Researcher: The target is a DUF4440 domain-containing protein from Actinomycetes: MTTNLESDQAAVSAVPGQIVAAWAEQDGDAFARTFTPDGTMILPGVYRKGQDEIRTYMTAAFAGTLAHTRVTGAPIDLRFLTPDCALVITKGGVLAPGETEVPAERAIRATWVVVRRDDGWRLAAYQNSPVTEP

The starting design is a 70-residue minibinder: SEEDEKKDRQLLELIKWALSFIIMLLKKIKEEKDPEELEELKEQLKVAIYEFRKYVRKYLRRRAERARRQ

Modelled complex:
């Protein structure tokens, strides 16, 4: 492994933090800009492809069902599939107003596919799944 | 300003994630028995700590600059 991969590791690991920061600001534009132009987001009941769809969906959600929420998480794995493509695995979830920890019944694991682009590492795909059975 | 406060909050969030990543690496180092993998994890840890310190210095520099303007 080279020093380039170690530097890339830090950049890749920062991508989930950018999403958490955008969510904390209820900022659909910042949220969408973390994705590649053709990136995909899969949430329960939701599939959106491309920054425009993601921005529109999240902006509406922050004005409604996700208002005043935050998202939290921590990395549990990070692997490079190629020098330009990495997987980050996280555990976390959505914090309702006033919550400091995600209740076990709402905890999720997520896979983040992060790819190298000319302007840095970007989120190509996000998908999550419940930690516990419903 | 509102924009400055937003950038500071974003930096704080990146600092929290950088710390979480360091913690993950420390756990892997504790459990790893293969000497080659252990050395790779230690190198990864050095980079992660450098990036964490970089974000912290940036945050502190921004706060110092704002204090001088006010």
């Amino acid at each position: 492994m080279t020093t380039n991969l170690e530097s890339d590791q830090a950049a890749v690991s920062a991508v989930p933090g950018q999403i958490v920061a955008a969510w904390a600001e209820q900022d659909g534009d910042a949220f969408a800009r973390t994705f590649t132009p053709d990136g995909t987001m899969i949430l329960p009941g939701v599939y959106r492809k491309g920054q425009d769809e993601i921005r529109t969906y999240m902006t509406a959600a922050f004005a409604g069902t996700l208002a005043h929420t935050r998202v939290t998480g921590a990395p549990i794995d990070l692997r490079f599939l190629t020098p330009d493509c990495a997987l980050v695995i996280t555990k976390g979830g959505v914090l309702a107003p006033g919550e400091t920890e995600v209740p076990a019944e709402r905890a999720i694991r997520a896979t983040w596919v992060v790819v190298r682009r000319d302007d840095g590492w970007r989120l190509a795909a996000y998908q999550n799944s419940p930690v516990t059975e419903p | 300003s509102e924009e400055d406060e937003k950038k500071d909050r974003q930096l704080l969030e990146l600092i929290k994630w950088a710390l979480s990543f360091i913690i993950m690496l420390l756990k892997k180092i504790k459990e790893e028995k293969d000497p080659e993998e252990l050395e790779e994890l230690k190198e990864q840890l050095k980079v992660a700590i450098y990036e964490f310190r970089k974000y912290v210095r940036k945050y502190l520099r921004r706060r110092a600059e704002r204090a001088r303007r006010q």

Where do they meet?

Modeller: The site spans a helical stretch of the target from Glu6 to Glu25, the loop residue Asp27, and neighbouring strands that include Arg70 and Gly73 to Leu78. The binder's first helix makes most of the contacts, and its second lies near the target's Glu6, Gln9 and Ala10. All structures and binding outcomes here are computed, and none has been measured.

Researcher: The first round is Phe21Tyr + Met24Phe + Glu40Ser. The binder's Phe21 touches the target's Gln9, Ser13, Pro75 and Leu78, Met24 lies on Pro75, Ile76 and Asp77, and Glu40 has no consistent partner. What happens?

Modeller: The modelled interface improves, and this becomes the template. Tyr21 keeps Ser13 and Leu78, Phe24 covers the same strand residues, and Ser40 only grazes Glu6. Elsewhere, the binder's Glu13 gains a salt bridge to Arg70, while its Lys28 loses one to Asp77. A broad ring may suit the strand surface, but no single change can be credited.

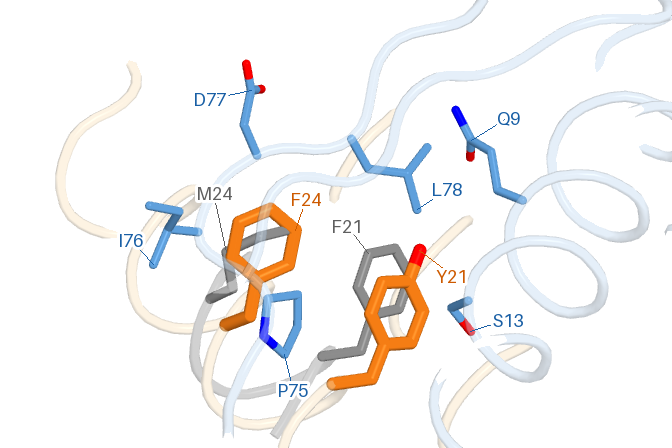
Phe21Tyr and Met24Phe beside the target's Ser13 and Pro75 to Leu78, with old side chains gray, new ones orange and target residues blue. The close-ups each come from a single predicted structure, whose polar contacts are dashed; the description keeps to bonds found in a majority of the models.

Researcher: What about Gln44Leu? On the second helix, Gln44 rests against the target's Gln9 and hydrogen-bonds to it.

Modeller: That gives a large predicted loss, with no reliable bound arrangement. Leucine cannot hydrogen-bond through its side chain, so the polar pairing probably matters. Gln44 stays.

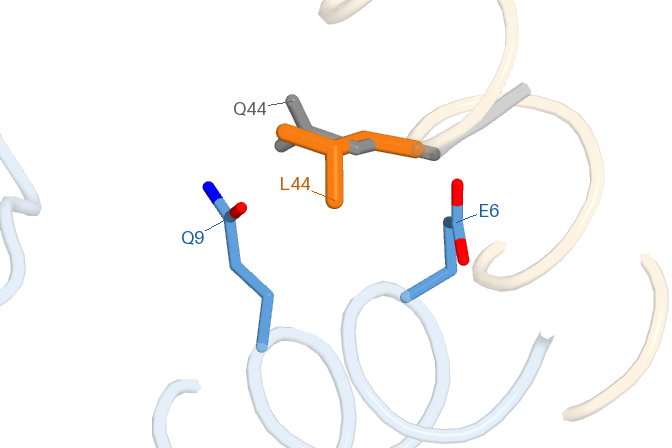
Gln44Leu near the target's Glu6 and Gln9.

Researcher: Its neighbour Glu43 lies against the target's Glu6. How does Glu43Arg fare?

Modeller: It is predicted to strengthen binding and joins the template. Arg43 keeps the contact and adds a salt bridge, so attraction likely replaces an unfavorable pairing of acids.

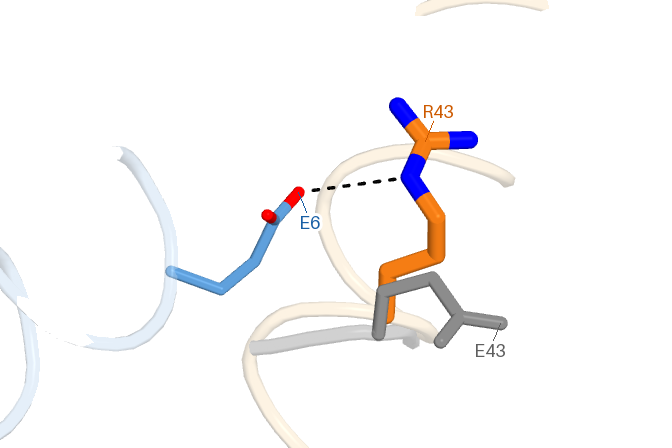
Glu43Arg beside the target's Glu6.

Researcher: On the first helix, Lys6 touches the target's Glu25 and forms a salt bridge with Asp27. What does Lys6Glu do?

Modeller: The modelled interface deteriorates sharply, so Lys6 remains. The glutamate loses the bridge and sits close to Glu25, where the negative charges presumably repel.

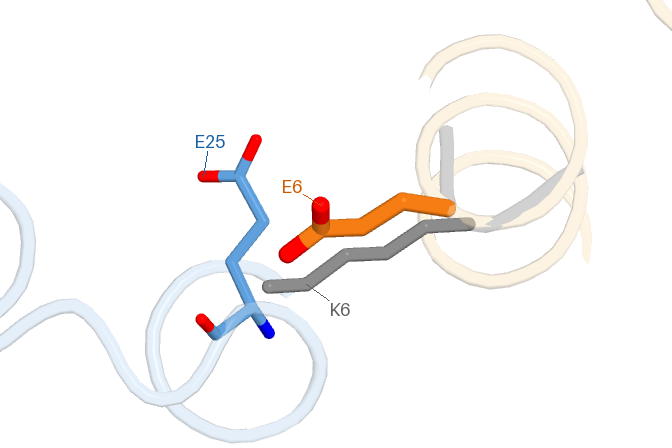
Lys6Glu near the target's Glu25, with the old binder laid onto the new pose.

Researcher: And Gln10Met? The binder's Gln10 sits against the target's Ala21 and Glu25.

Modeller: There is a large predicted gain, and Met10 is carried forward. It touches the same residues, but its flexible, nonpolar chain may better suit the alanine's methyl group and the glutamate's carbon stem. The gain comes even though the binder's Lys16 now lies near the similarly charged Arg70.

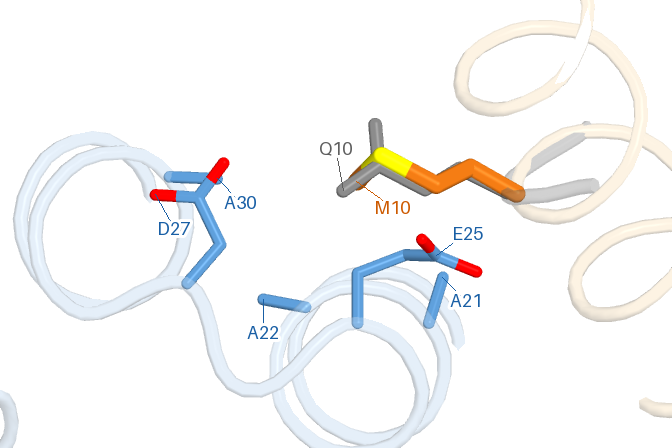
Gln10Met among the target's Ala21, Glu25 and Asp27.

Researcher: The binder's Glu5 has no regular contact with the target. What comes of Glu5Lys?

Modeller: Predicted binding is essentially unchanged, as is the template. Lys5 finds no lasting partner either, which probably explains why this charge reversal matters so little.

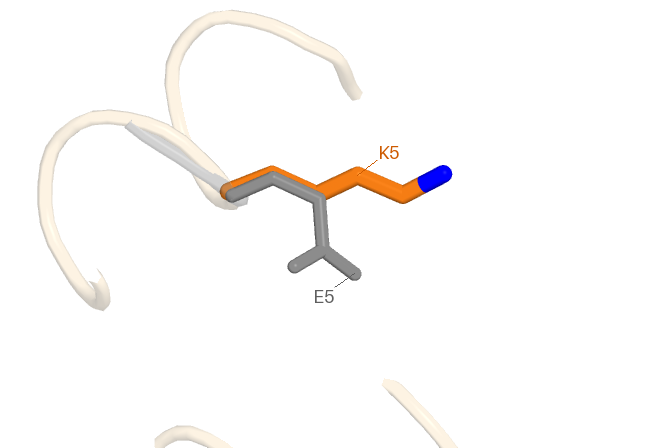
Glu5Lys, with no target residue close enough to draw.

Researcher: Next is Ser20Glu + Arg66Glu + Arg68Ala. The binder's Ser20 brushes the target's Gly73, Ala74 and Pro75, while neither arginine steadily reaches the target.

Modeller: The predicted effect is negative, and none is kept. Glu20 lies on Ala74, and the other new residues stay clear of the interface. A charge may be unwelcome on that nonpolar surface, but the changes also make the whole binder more negative, and their effects cannot be separated.

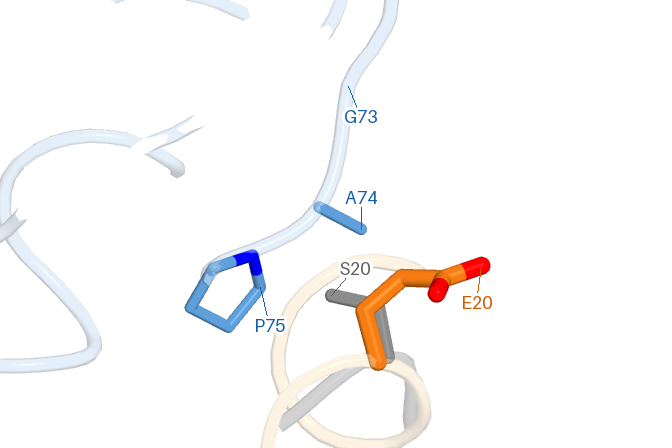
Ser20Glu beside the target's Gly73, Ala74 and Pro75.

Researcher: Consider Trp17Ile + Ser20Asp + Glu51Leu. The binder's Trp17 hydrogen-bonds to the backbone of the target's Ser13 and touches Pro16, Gly17, Val20, Gly73, Ala74, Pro75 and Thr90. Ser20 skims the strand, and Glu51 just reaches Ala10.

Modeller: Together they are predicted to impair binding severely, leaving no dependable pose, so the template stands. Isoleucine has neither tryptophan's broad ring nor its side-chain hydrogen-bond donor. That is a plausible cause, though Asp20 or Leu51 could contribute.

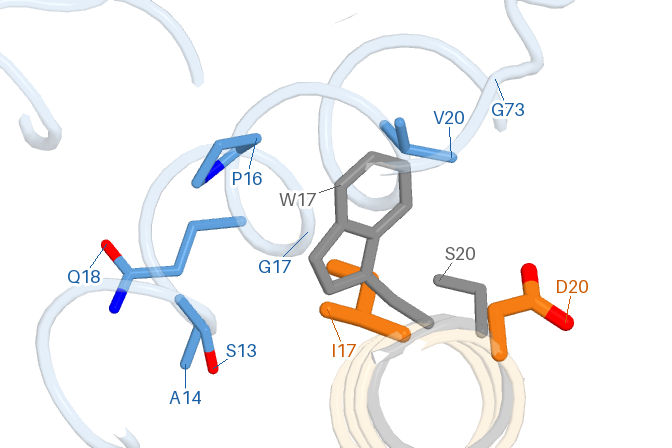
Trp17Ile and Ser20Asp near the target's Ser13, Pro16, Gly17 and Gly73, with the variant laid onto the earlier design's pose.

Researcher: The binder's Arg9 forms a salt bridge with the target's Glu25. What follows from Arg9Glu?

Modeller: A large predicted loss follows, and Arg9 is retained. The glutamate pairs with Arg70 instead, while the binder's Lys6 loses its contacts with Glu25 and Asp27. The new salt bridge apparently cannot make up for letting go of that acidic patch.

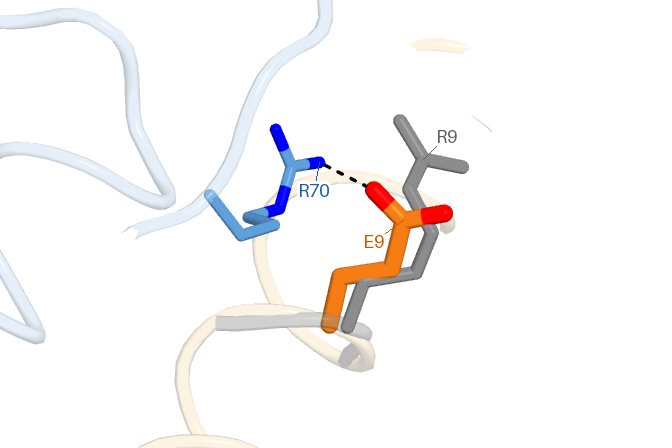
Arg9Glu and the target's Arg70, with the old binder laid onto the new pose.

Researcher: On the second helix, Val47 touches the target's Glu6. How about Val47Lys?

Modeller: It is predicted to weaken binding, so Val47 stays. Lys47 still touches Glu6 but forms no salt bridge. The contacts do not explain the loss, although a compact nonpolar group may simply fit better.

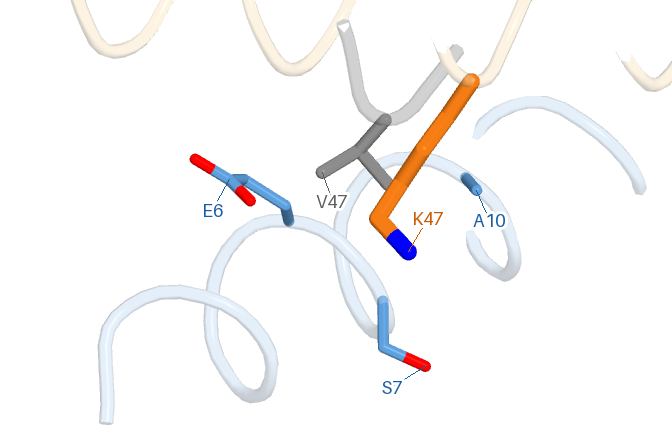
Val47Lys near the target's Glu6, Ser7 and Ala10.

Researcher: What about Leu11Ile, where the binder's leucine has no steady target partner?

Modeller: The predicted effect is neutral, and Leu11 is kept. Isoleucine also stays off the target, consistent with a conservative swap outside the interface.

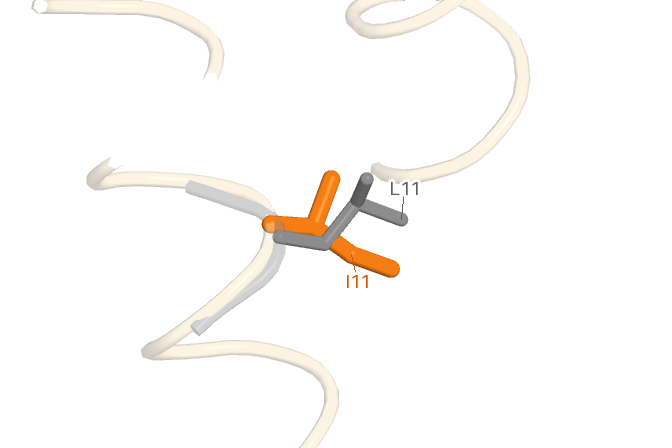
Leu11Ile, with no target residue within drawing range.

Researcher: The binder's Glu13 rests on the target's Ala21 and Ala24 and has that salt bridge to Arg70. What does Glu13Gln do?

Modeller: The modelled interface is about as good as before, and the template keeps Glu13. Glutamine preserves the alanine contacts without the salt bridge, suggesting that the charge is dispensable.

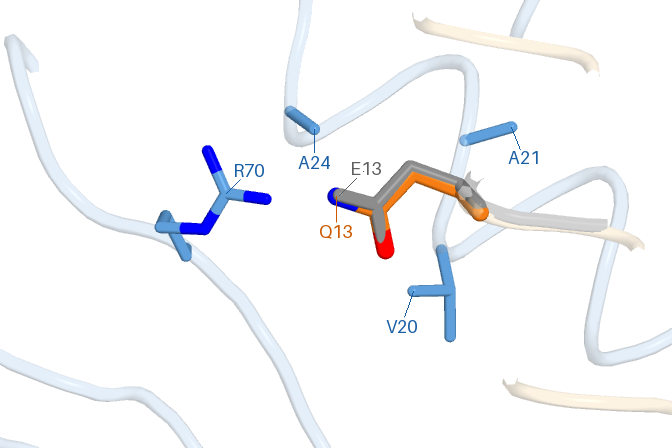
Glu13Gln among the target's Ala21, Ala24 and Arg70.

Researcher: Now take Met10Glu, where the binder's methionine covers the target's Ala21 and Glu25.

Modeller: The predicted effect is strongly negative, so Met10 remains. Glu10 loses Ala21 and brings its charge close to both Glu25 and Asp27. Methionine above glutamine and far above glutamate fits a spot that rewards nonpolar contact and repels acids.

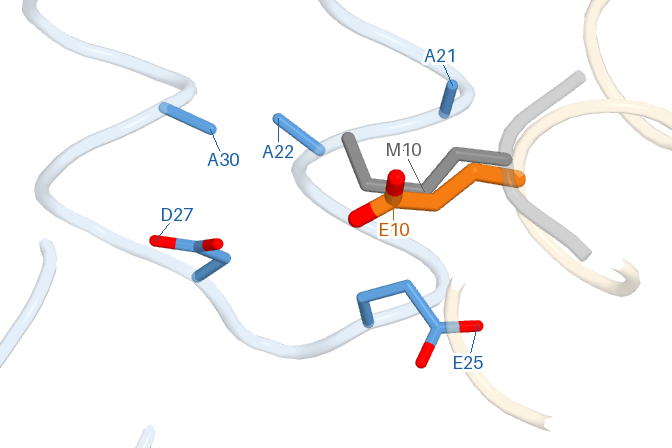
Met10Glu beside the target's Ala21, Glu25 and Asp27.

Researcher: And Glu13Pro, again replacing the binder residue that contacts Ala21, Ala24 and Arg70?

Modeller: The modelled interface deteriorates, and the change is dropped. Pro13 touches Val20 and Ala21 but loses Ala24 and the salt bridge. Since glutamine manages without that bridge, proline's shorter reach or its tendency to distort a helix is the likelier cause.

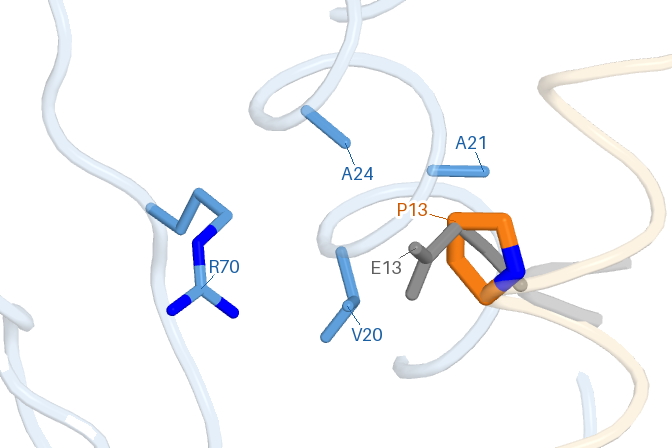
Glu13Pro near the target's Val20, Ala21, Ala24 and Arg70.

Researcher: What about Met10Gln + Phe24Met + Arg43Glu? These restore starting residues where the binder touches Ala21 and Glu25, lies along Pro75 to Asp77, and bridges to Glu6.

Modeller: The result is a large predicted loss, with no trustworthy placement of the binder, so the template holds. This agrees with the separate gains from Met10 and Arg43, but leaves Phe24's own contribution unknown.

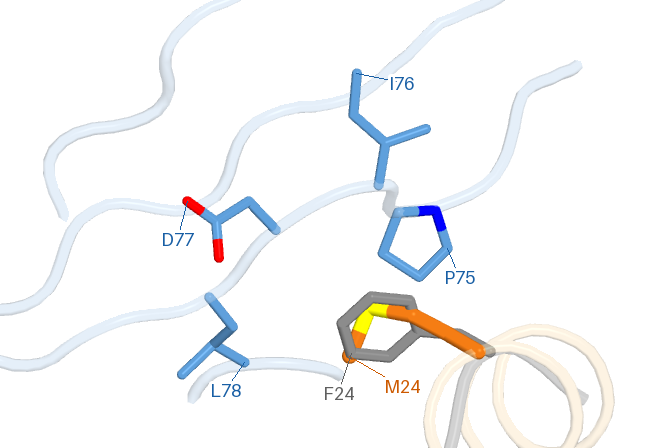
Phe24Met beside the target's Pro75, Ile76, Asp77 and Leu78.

Researcher: How does Trp17Tyr fare? The binder's tryptophan spans the target's helix and strands and hydrogen-bonds to the Ser13 backbone.

Modeller: It is predicted to weaken binding greatly, and Trp17 stays. Tyrosine keeps Pro16, Gly17 and Pro75 but loses the hydrogen bond along with Val20, Gly73, Ala74 and Thr90. An aromatic ring alone seems insufficient without tryptophan's size and well-placed donor.

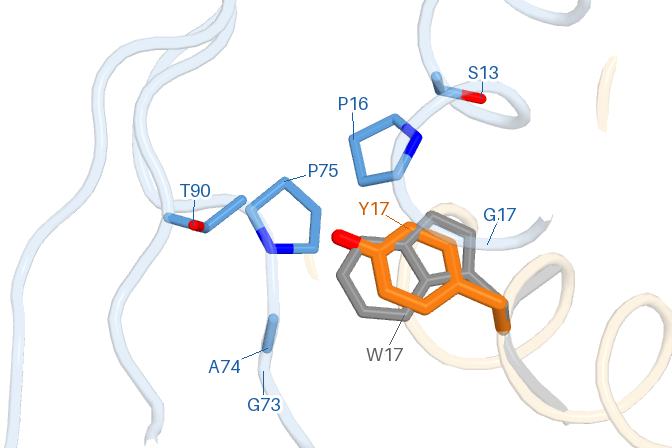
Trp17Tyr among the target's Ser13, Pro16, Gly17, Pro75 and Thr90.

Researcher: Which design comes out best overall?

Modeller: It is the template carrying Gln10Met + Phe21Tyr + Met24Phe + Glu40Ser + Glu43Arg, with a confidently modelled interface and a large predicted gain over the start: SEEDEKKDRMLLELIKWALSYIIFLLKKIKEEKDPEELESLKRQLKVAIYEFRKYVRKYLRRRAERARRQ

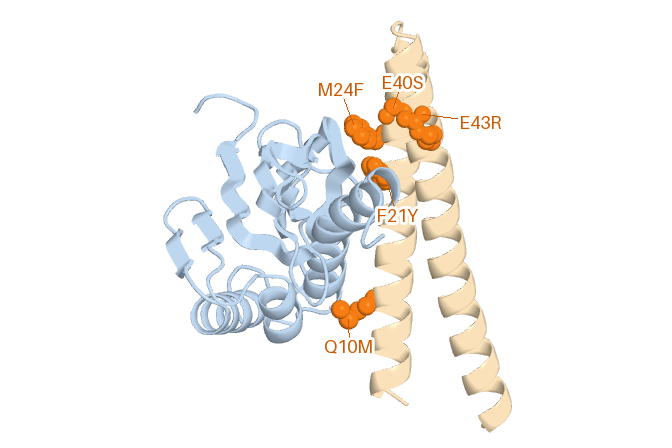
The final complex, with the target pale blue, the binder pale orange and side chains that differ from the start as orange spheres.

Researcher: So what does this target want from a binder?

Modeller: The predictions favor tryptophan at binder position 17, reaching from the target's helix to its strands. Near the target's Glu25 and Asp27, they favor positive side chains at binder positions 6 and 9, with nonpolar methionine at 10. On the second helix, they favor arginine at 43 facing Glu6, hydrogen-bonding glutamine at 44 facing Gln9, and valine over lysine at 47. Tyr21 and Phe24 cover the strand around Pro75, though their individual benefits are unresolved. Position 13 accepts glutamate or glutamine, and positions 5 and 11 tolerate the swaps tried.

The predictions argue against acids at binder positions 6, 9, 10 and 43, proline at 13, leucine at 44 and a smaller side chain at 17. Acids at 20 are also suspect, but appear only alongside other changes.